# Nanobody variants against an HPt domain-containing protein from Janthinobacterium

A helical leucine, where the nanobody's CDR1 and CDR3 loops converged, marked the modelled binding site on the HPt domain-containing protein from Janthinobacterium. All structures and binding effects described here were computed, and none was measured.

Target sequence, possibly a single domain of the protein: MPAYRHIDPAVLFQATGHDLEMFRTLSQTYLDTSPAMFAHVEQAVRGGVAQAIVHSCHTLRGTVALLGASALVARLAELEHLVRHHGMAAAGWLDETAALVDAVALEVRRSMLDYTGAQA

Starting nanobody (VHH): QVQLVESGGGLVQAGGSLRLSCAASGSSFSIFAMGWYRQAPGKQRELVAAIILGGTTRYGDFVKGRFTISRGNAKNTVYLQMNSLSVEDTAVYYCAALVYRDMEPEGTYWGQGTQVTVSS

Predicted starting complex, target first:
């Protein structure tokens, strides 16, 4: 069975040049900062301001691409597209995406144990 | 195609200060994370400081508030202010940048390193 459903830790590990310390550092930084990044997206979506939505989504999308989180990348790109063409998010987008953000975070925590915690 | 150039290393007495700089140059790239690693002879490379996209900073545990990483006014430039230096800080300091293009990770680029030597 695949070890990860929502991320591909090999993407980040490869990007670091197979440096476990940098992999752990960047993974932990994501875990520490992503709640605020998604909160900015939520606030922008609830406020209905297209420029704020596009900006906040773009920032988060670049960040999660390093995790190999293809589905989350696609969700954020979808929102940017819909806002650009229709001026609003689809109904239910926040709840569905929040669940995916949570799932990504859980897998990032597991990947840190899998890649760096093997000494235990 | 990204080049990193460090400067500012040298010889300094214990208790003194030193400021390192690094500039990244090249065409059509963005930086996800940029910062400094160090390696003393016979030791593994270790993180000193990094700035992550969004402005979050990370420091190695040994830094203990003595060093500060900051962005320069020039594009893709970072500085490392190193205060209260001790002999244990003697190492080659490497600038590193994790680069992406078009929202796709490209990998980590490394500078050639600059020697920092702290004498008693």
């Amino acid at each position: 069975m695949p070890a990860y459903r929502h991320i591909d830790p090999a993407v980040l590990f490869q990007a670091t040049g197979h440096d476990l310390e940098m992999f752990r550092t960047l993974s932990q930084t994501y875990l520490d900062t992503s709640p605020a990044m998604f909160a900015h997206v939520e606030q922008a979506v609830r406020g209905g301001v297209a420029q704020a939505i596009v900006h906040s989504c773009h920032t988060l999308r670049g960040t999660v691409a390093l995790l190999g989180a293809s589905a989350l990348v696609a969700r954020l790109a979808e929102l940017e597209h819909l806002v650009r063409h229709h001026g609003m998010a689809a109904a239910g987008w926040l709840d569905e995406t929040a669940a995916l953000v949570d799932a990504v975070a859980l897998e990032v925590r597991r990947s840190m144990l899998d890649y760096t915690g093997a000494q235990a | 195609q990204v080049q990193l150039v460090e400067s500012g290393g040298g010889l300094v007495q214990a208790g003194g200060s030193l400021r390192l700089s690094c500039a990244a140059s090249g065409s059509s790239f963005s930086i996800f994370a940029m910062g400094w690693y160090r390696q003393a002879p016979g030791k593994q490379r270790e993180l000193v400081a990094a700035i992550i996209l969004g402005g979050t900073t990370r420091y190695g545990d040994f830094v203990k508030g003595r060093f500060t990483i900051s962005r320069g006014n020039a594009k893709n430039t970072v500085y490392l202010q190193m205060n209260s230096l001790s002999v244990e800080d003697t190492a080659v300091y490497y600038c590193a940048a994790l680069v992406y293009r078009d929202m796709e990770p490209e990998g980590t680029y490394w500078g050639q390193g600059t020697q920092v030597t702290v004498s008693s």

Numbering runs sequentially along each chain and follows no antibody scheme. That leucine, target L66, lay against binder F32, L98 and P105 in the starting design. Each step introduced mutations into the parent sequence, meaning the best design up to that point, and was judged against it.

## 1. E106F

E106F left predicted binding about unchanged, and the parent sequence was retained. This CDR3 glutamate had no stable contact with the target. The phenylalanine variant could not be placed reliably, so its contacts offered no explanation.

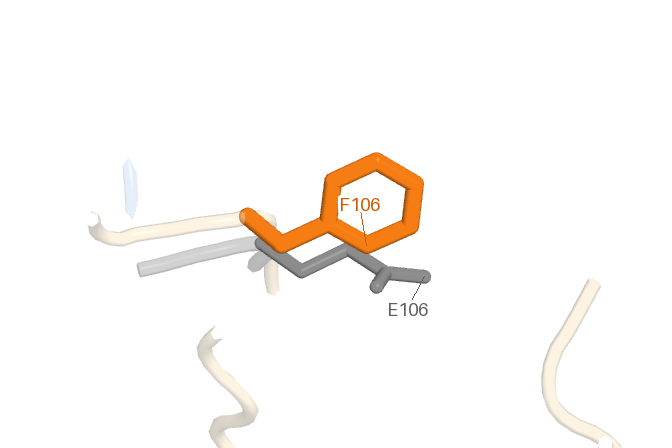
Close-up of E106F, with the old side chain gray and the new one orange; target residues, blue in other close-ups, are too distant to be drawn. Throughout, dashed lines are the polar contacts of just the one model drawn; the text counts only contacts that most of the models share.

## 2. F32Y

F32Y gave a predicted gain and was carried forward. In CDR1, tyrosine rested on target L26, T63 and L66, just as phenylalanine had. Elsewhere, binder framework residue L47 acquired packing and a backbone hydrogen bond with target E21. The added hydroxyl showed no hydrogen bond of its own, so the local contacts did not explain the gain.

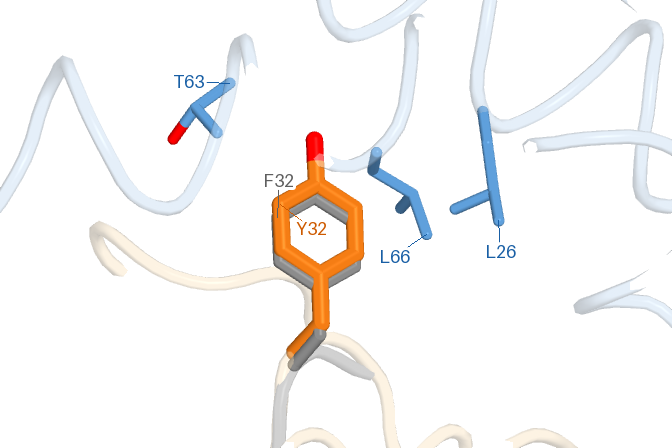
F32Y with target L26, T63 and L66.

## 3. T108N

T108N came out far behind in the prediction and was discarded. In CDR3, T108 had formed a backbone-to-backbone hydrogen bond with target A15 and also bonded to that backbone through its side chain. The variant had no dependable placement. Asparagine is polar too, but its longer reach may have been incompatible with this close pairing.

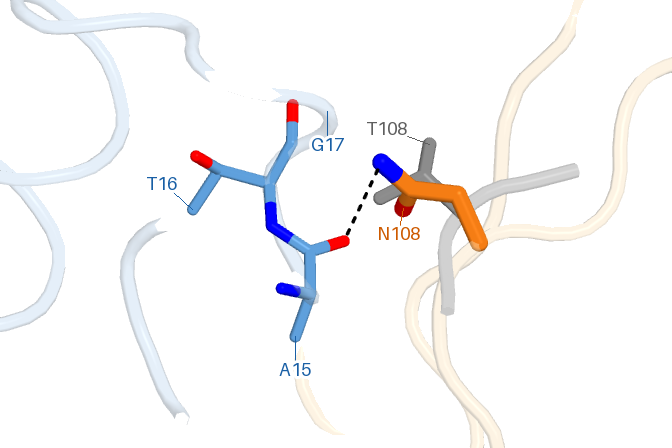
T108N beside target A15, T16 and G17.

## 4. L98Y

L98Y was predicted to diminish binding sharply, so leucine stayed. This CDR3 residue had nestled against target A15 and L66, whereas the tyrosine variant yielded no trustworthy complex. A large, rigid ring with a polar tip probably did not fit the nonpolar space between them.

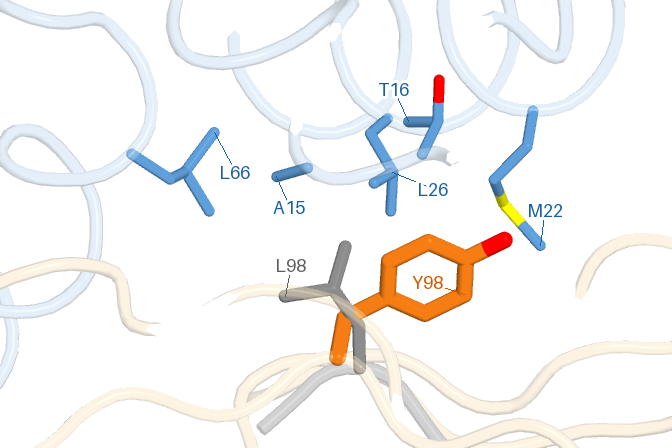
L98Y among target A15, T16, M22, L26 and L66.

## 5. M103Q+E106Q

M103Q+E106Q underperformed in silico and was dropped. In CDR3, M103 had lain against target H58 and R61, but glutamine only grazed these residues and G62. Binder position 106 had no lasting contact before or after. Looser packing at 103 was a plausible cause, although the mutations were not tested separately.

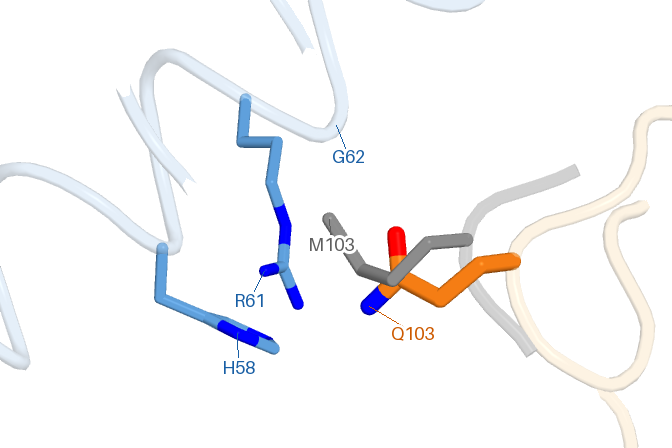
M103Q with target H58, R61 and G62.

## 6. R58Q+M103Y

R58Q+M103Y produced a predicted loss and was not kept. In CDR2, R58 had packed against target T25 and T29, hydrogen-bonded to T29 and formed a salt bridge with D32. The shorter, neutral glutamine retained only the T25 contact, and binder L47 lost its hold on target E21. Binder Y103 preserved the packing against target H58 and R61 and added a hydrogen bond to H58. The lost arginine interactions may have outweighed that bond, but neither mutation was isolated.

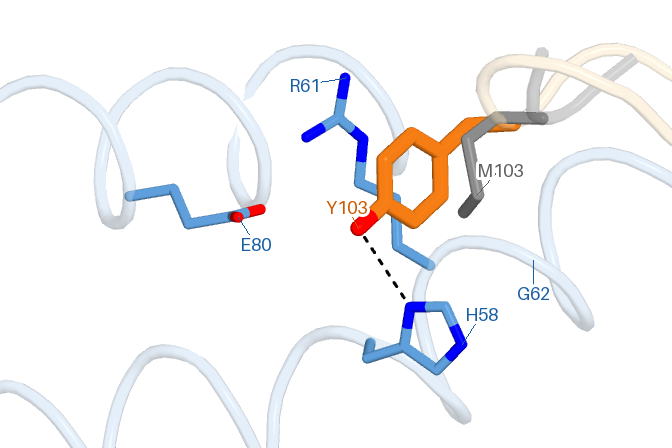
M103Y with target H58, R61, G62 and E80.

## 7. T108A

T108A came out behind in the prediction, and threonine remained. Alanine kept the backbone pairing with target A15 and touched T16, but had no hydroxyl for the side-chain bond. Binder Y37 exchanged its hydrogen bond to target D19 for packing against E21, while binder W110 met target M22. Taken with T108N, this suggested that a precisely placed hydroxyl mattered more than the added packing.

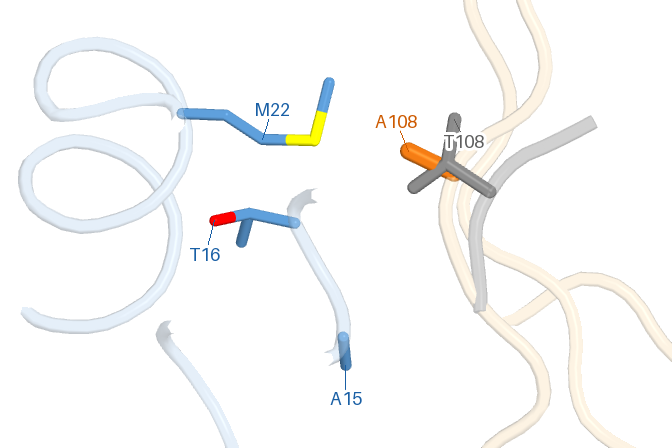
T108A near target A15, T16 and M22.

## 8. E104R

E104R performed on a par with the parent sequence in silico and was not adopted. Neither side chain engaged the target steadily from this CDR3 position, which may explain why a charge reversal was tolerated. The backbone hydrogen bond between binder L47 and target E21 disappeared without evident cost.

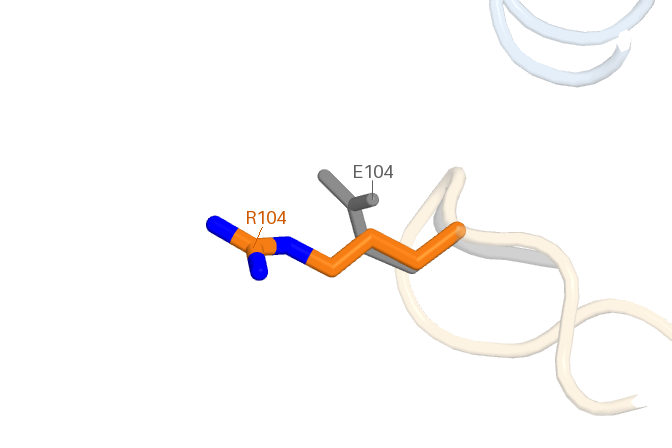
E104R, with no target residue near enough to be drawn.

## 9. P105L

A large predicted loss followed P105L, which was rejected. The CDR3 proline had sat against target L66, and the leucine variant could not be positioned with confidence. Both residues are nonpolar, so proline's compact shape or its restraint on the loop backbone was probably what counted.

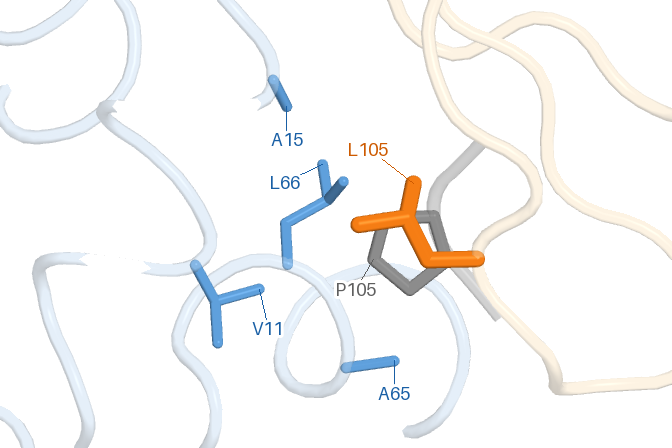
P105L with target V11, A15, A65 and L66.

## 10. A33E

A33E underperformed badly in silico and was set aside. The CDR1 alanine had only brushed target L26, and no reliable arrangement emerged with glutamate. A light contact need not imply spare room: a longer, charged side chain may have been both crowded and poorly hydrated next to this leucine.

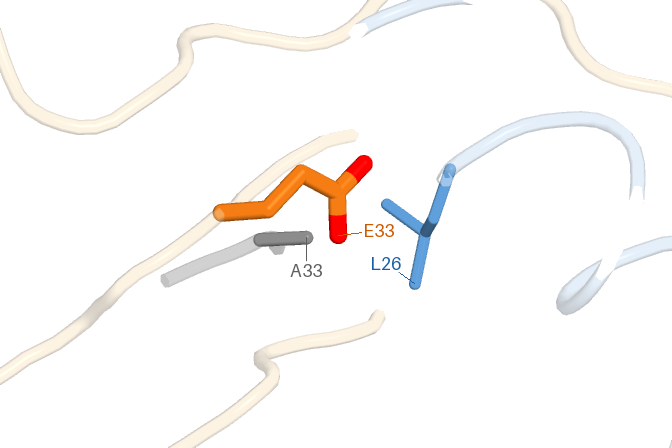
A33E beside target L26.

## 11. T56I+Y100M

T56I+Y100M was predicted to boost binding greatly and became the parent sequence. In CDR2, isoleucine kept threonine's contact with target T29 and extended to T33. In CDR3, methionine lightly touched target G62 and L66, where tyrosine had made no persistent contact. Both mutations brought nonpolar surface to the target helices, a possible source of the gain, but their separate shares were unknown.

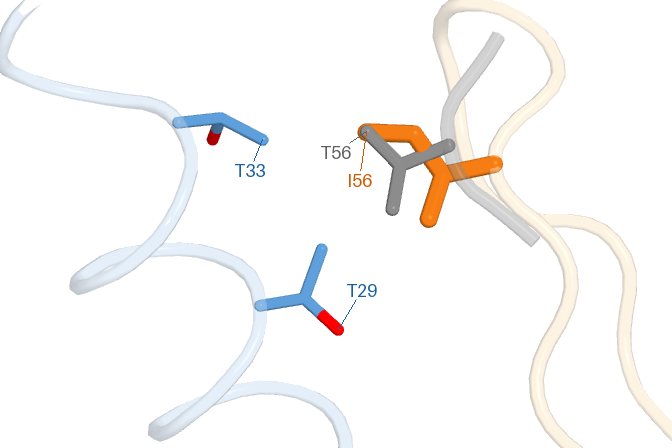
T56I with target T29 and T33.

## 12. L98M+M103A

L98M+M103A fell far behind in the prediction and was discarded. At binder position 98, methionine still met target A15 and T16 but traded L66 for L26. At 103, alanine gave up the packing against target H58 and R61 and merely skimmed R61, G62 and A65. Binder M100 and P105 gained packing against target G62 and A65, respectively, while binder L47 lost its hydrogen bond to target E21. Either mutation, or both, could have disturbed the fit of CDR3.

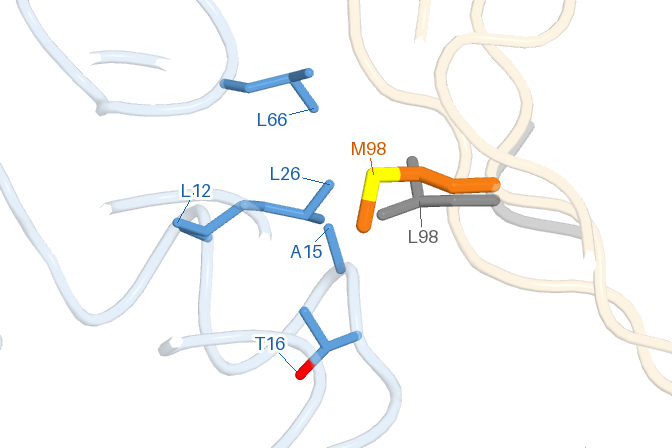
L98M among target L12, A15, T16, L26 and L66.

## 13. I52T

I52T brought a large predicted loss, so isoleucine was retained. This CDR2 side chain had covered target L26 and T29, and the variant's placement was uncertain. Threonine is branched in the same way but is smaller and more polar, which suggested a need for hydrophobic bulk over target L26.

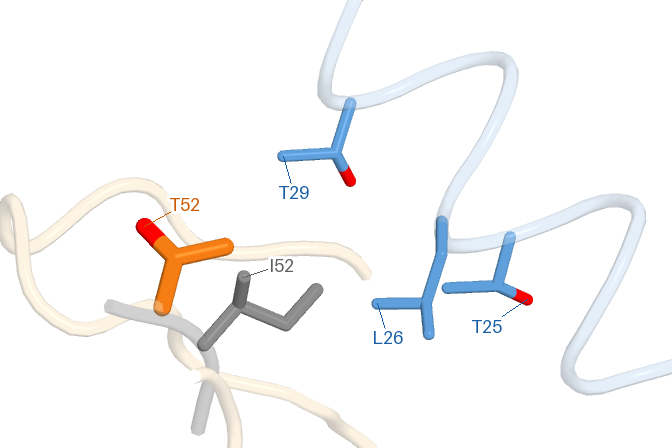
I52T with target T25, L26 and T29.

## 14. T57P

T57P outperformed the parent sequence in silico and was carried forward. Neither residue at this CDR2 position held a steady contact with the target. Nearby, binder L53 gained packing against target M37, while binder I56 lost it with target T33. Proline may therefore have acted indirectly, by reshaping or stiffening the loop.

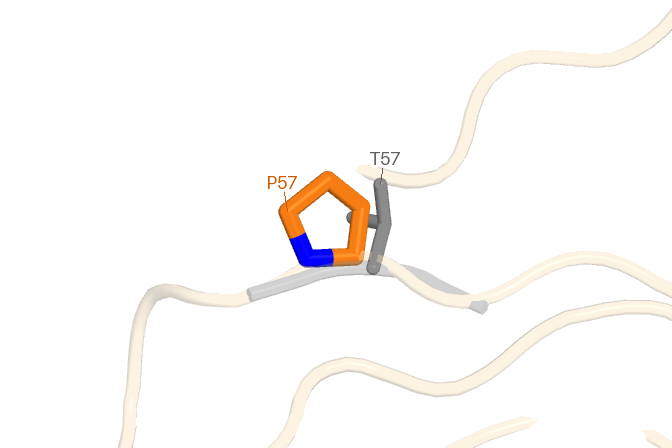
T57P, with no target residue close enough to be shown.

## 15. G107Y

G107Y was predicted to diminish binding and was not kept. Despite its size, tyrosine only grazed target A15, as the CDR3 glycine had. Binder R45 gained a salt bridge with target D19 and binder I56 regained target T33, but binder L98 lost its packing against target T16. Glycine's backbone freedom may have helped to seat the loop.

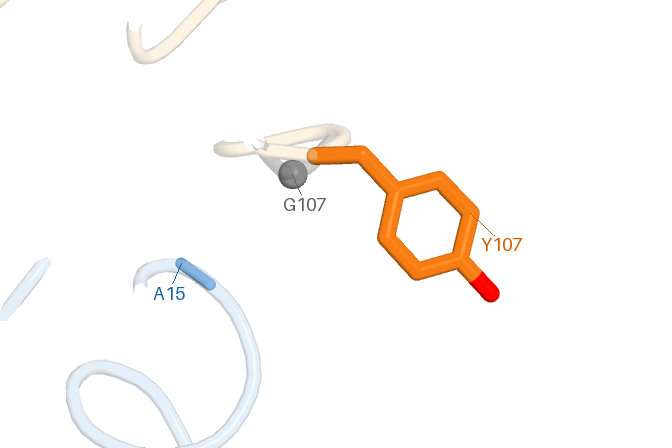
G107Y beside target A15.

## 16. M103L

M103L came out level in the prediction, and methionine stayed. Leucine maintained the packing against target H58 and R61 and added G62, against which binder M100 also settled. An aliphatic side chain of similar size thus seemed an adequate substitute, although the extra contacts brought no clear benefit.

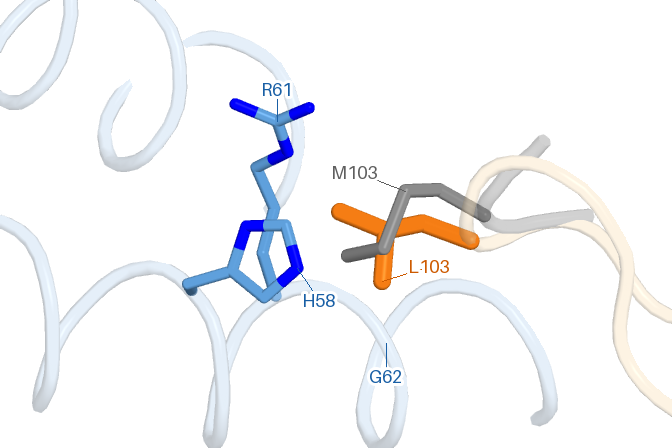
M103L with target H58, R61 and G62.

## 17. L53N+G55D

L53N+G55D made little difference to predicted binding, and the parent sequence stood. In CDR2, leucine's packing against target M37 gave way to glancing contacts of asparagine with M37 and T63. Binder position 55 remained without a stable partner. The M37 contact therefore appeared dispensable, which argued against it as the sole explanation for step 14.

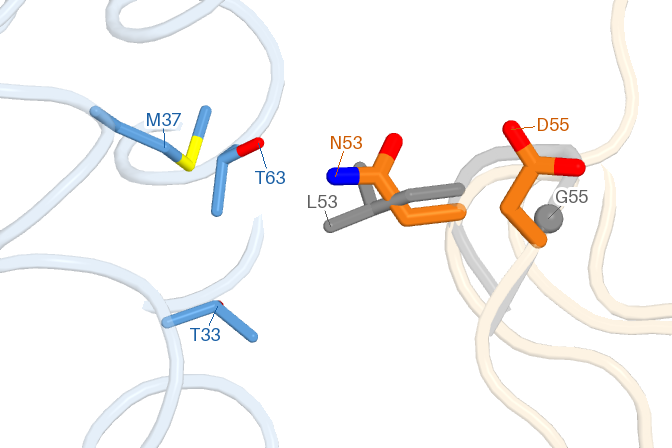
L53N+G55D with target T33, M37 and T63.

## 18. Y32F

The reversion Y32F was about neutral in silico, so tyrosine was kept. Either ring lay against target L26, T63 and L66. The advantage of tyrosine in step 2 evidently did not extend to this later background, and the unchanged contacts did not reveal why.

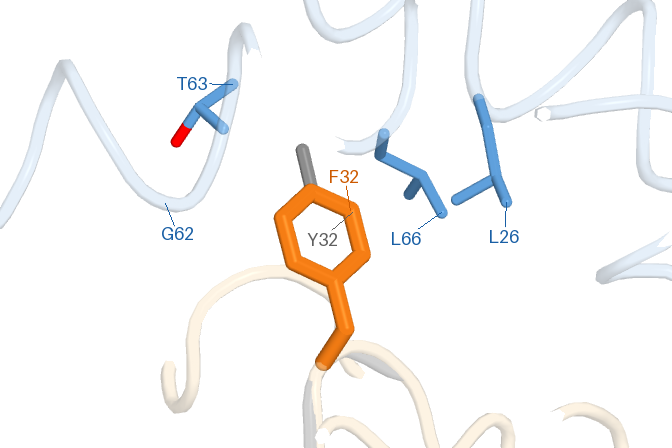
Y32F with target L26, G62, T63 and L66.

## 19. M100L+E106H

M100L+E106H led to a predicted loss and was dropped. Leucine packed against target G62 and L66, which methionine had only brushed, and binder P105 gained contact with target A65. Binder position 106 still had no steady partner. The contacts did not account for the loss, which could not be assigned to either mutation.

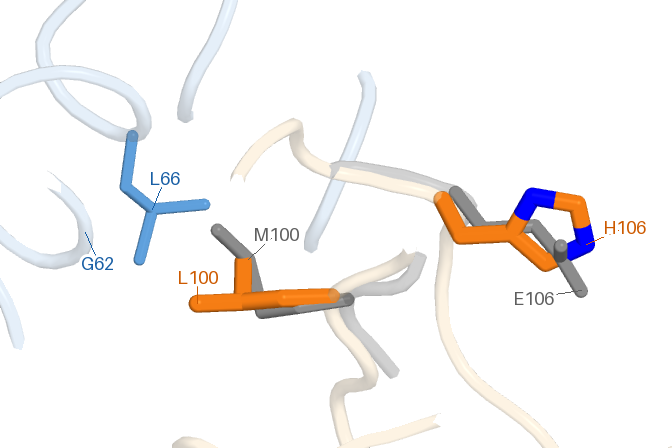
M100L+E106H with target G62 and L66.

## The highest-ranked design

The best design carried F32Y+T56I+T57P+Y100M and came out far ahead of the starting nanobody in the prediction, with a confidently modelled interface.

Final sequence: QVQLVESGGGLVQAGGSLRLSCAASGSSFSIYAMGWYRQAPGKQRELVAAIILGGIPRYGDFVKGRFTISRGNAKNTVYLQMNSLSVEDTAVYYCAALVMRDMEPEGTYWGQGTQVTVSS

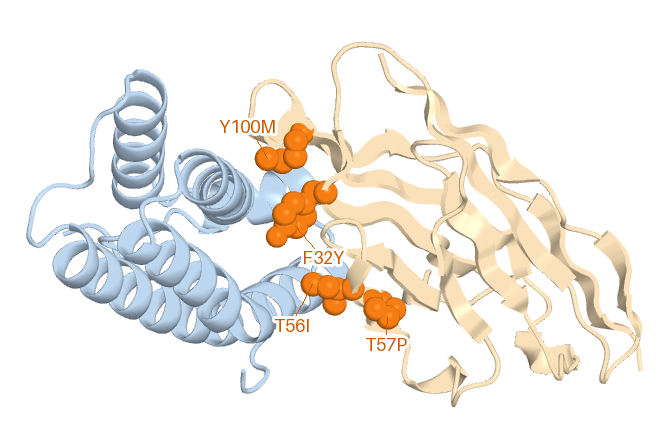
The whole final complex, with the target pale blue, the binder pale orange and the side chains that differ from the start as orange spheres.

## What the predictions favored against this target

The predictions favored close-fitting nonpolar cover for target L26 and L66. The binder supplied this with an aromatic ring at 32, isoleucine at 52, leucine at 98 and proline at 105, alongside a small alanine at 33. Methionine and leucine served about equally at binder position 103, against target H58 and R61.

Polar interactions bordered this core. The best supported was binder T108, which bonded to the backbone of target A15 and was preferred to both asparagine and alanine. Binder R58 paired with target T29 and D32, although its contribution was never isolated. Binder framework residues Y37 and L47 engaged the target around D19, E21 and M22 but were not mutated. Proline at binder position 57 was favored despite making no steady contact, as was the combination of I56 and M100.

The single mutations most strongly disfavored placed a charge at binder position 33, a smaller polar residue at 52, an aromatic ring at 98, leucine at 105 or asparagine at 108. Replacing the glycine at 107 with tyrosine carried a smaller predicted cost. Binder positions 53, 55 and 104 tolerated the mutations tried, as did 106 when changed alone. Overall, the predictions favored preserving the fit over the target's leucines and the hydrogen bonds to its A15 backbone over simply adding contacts.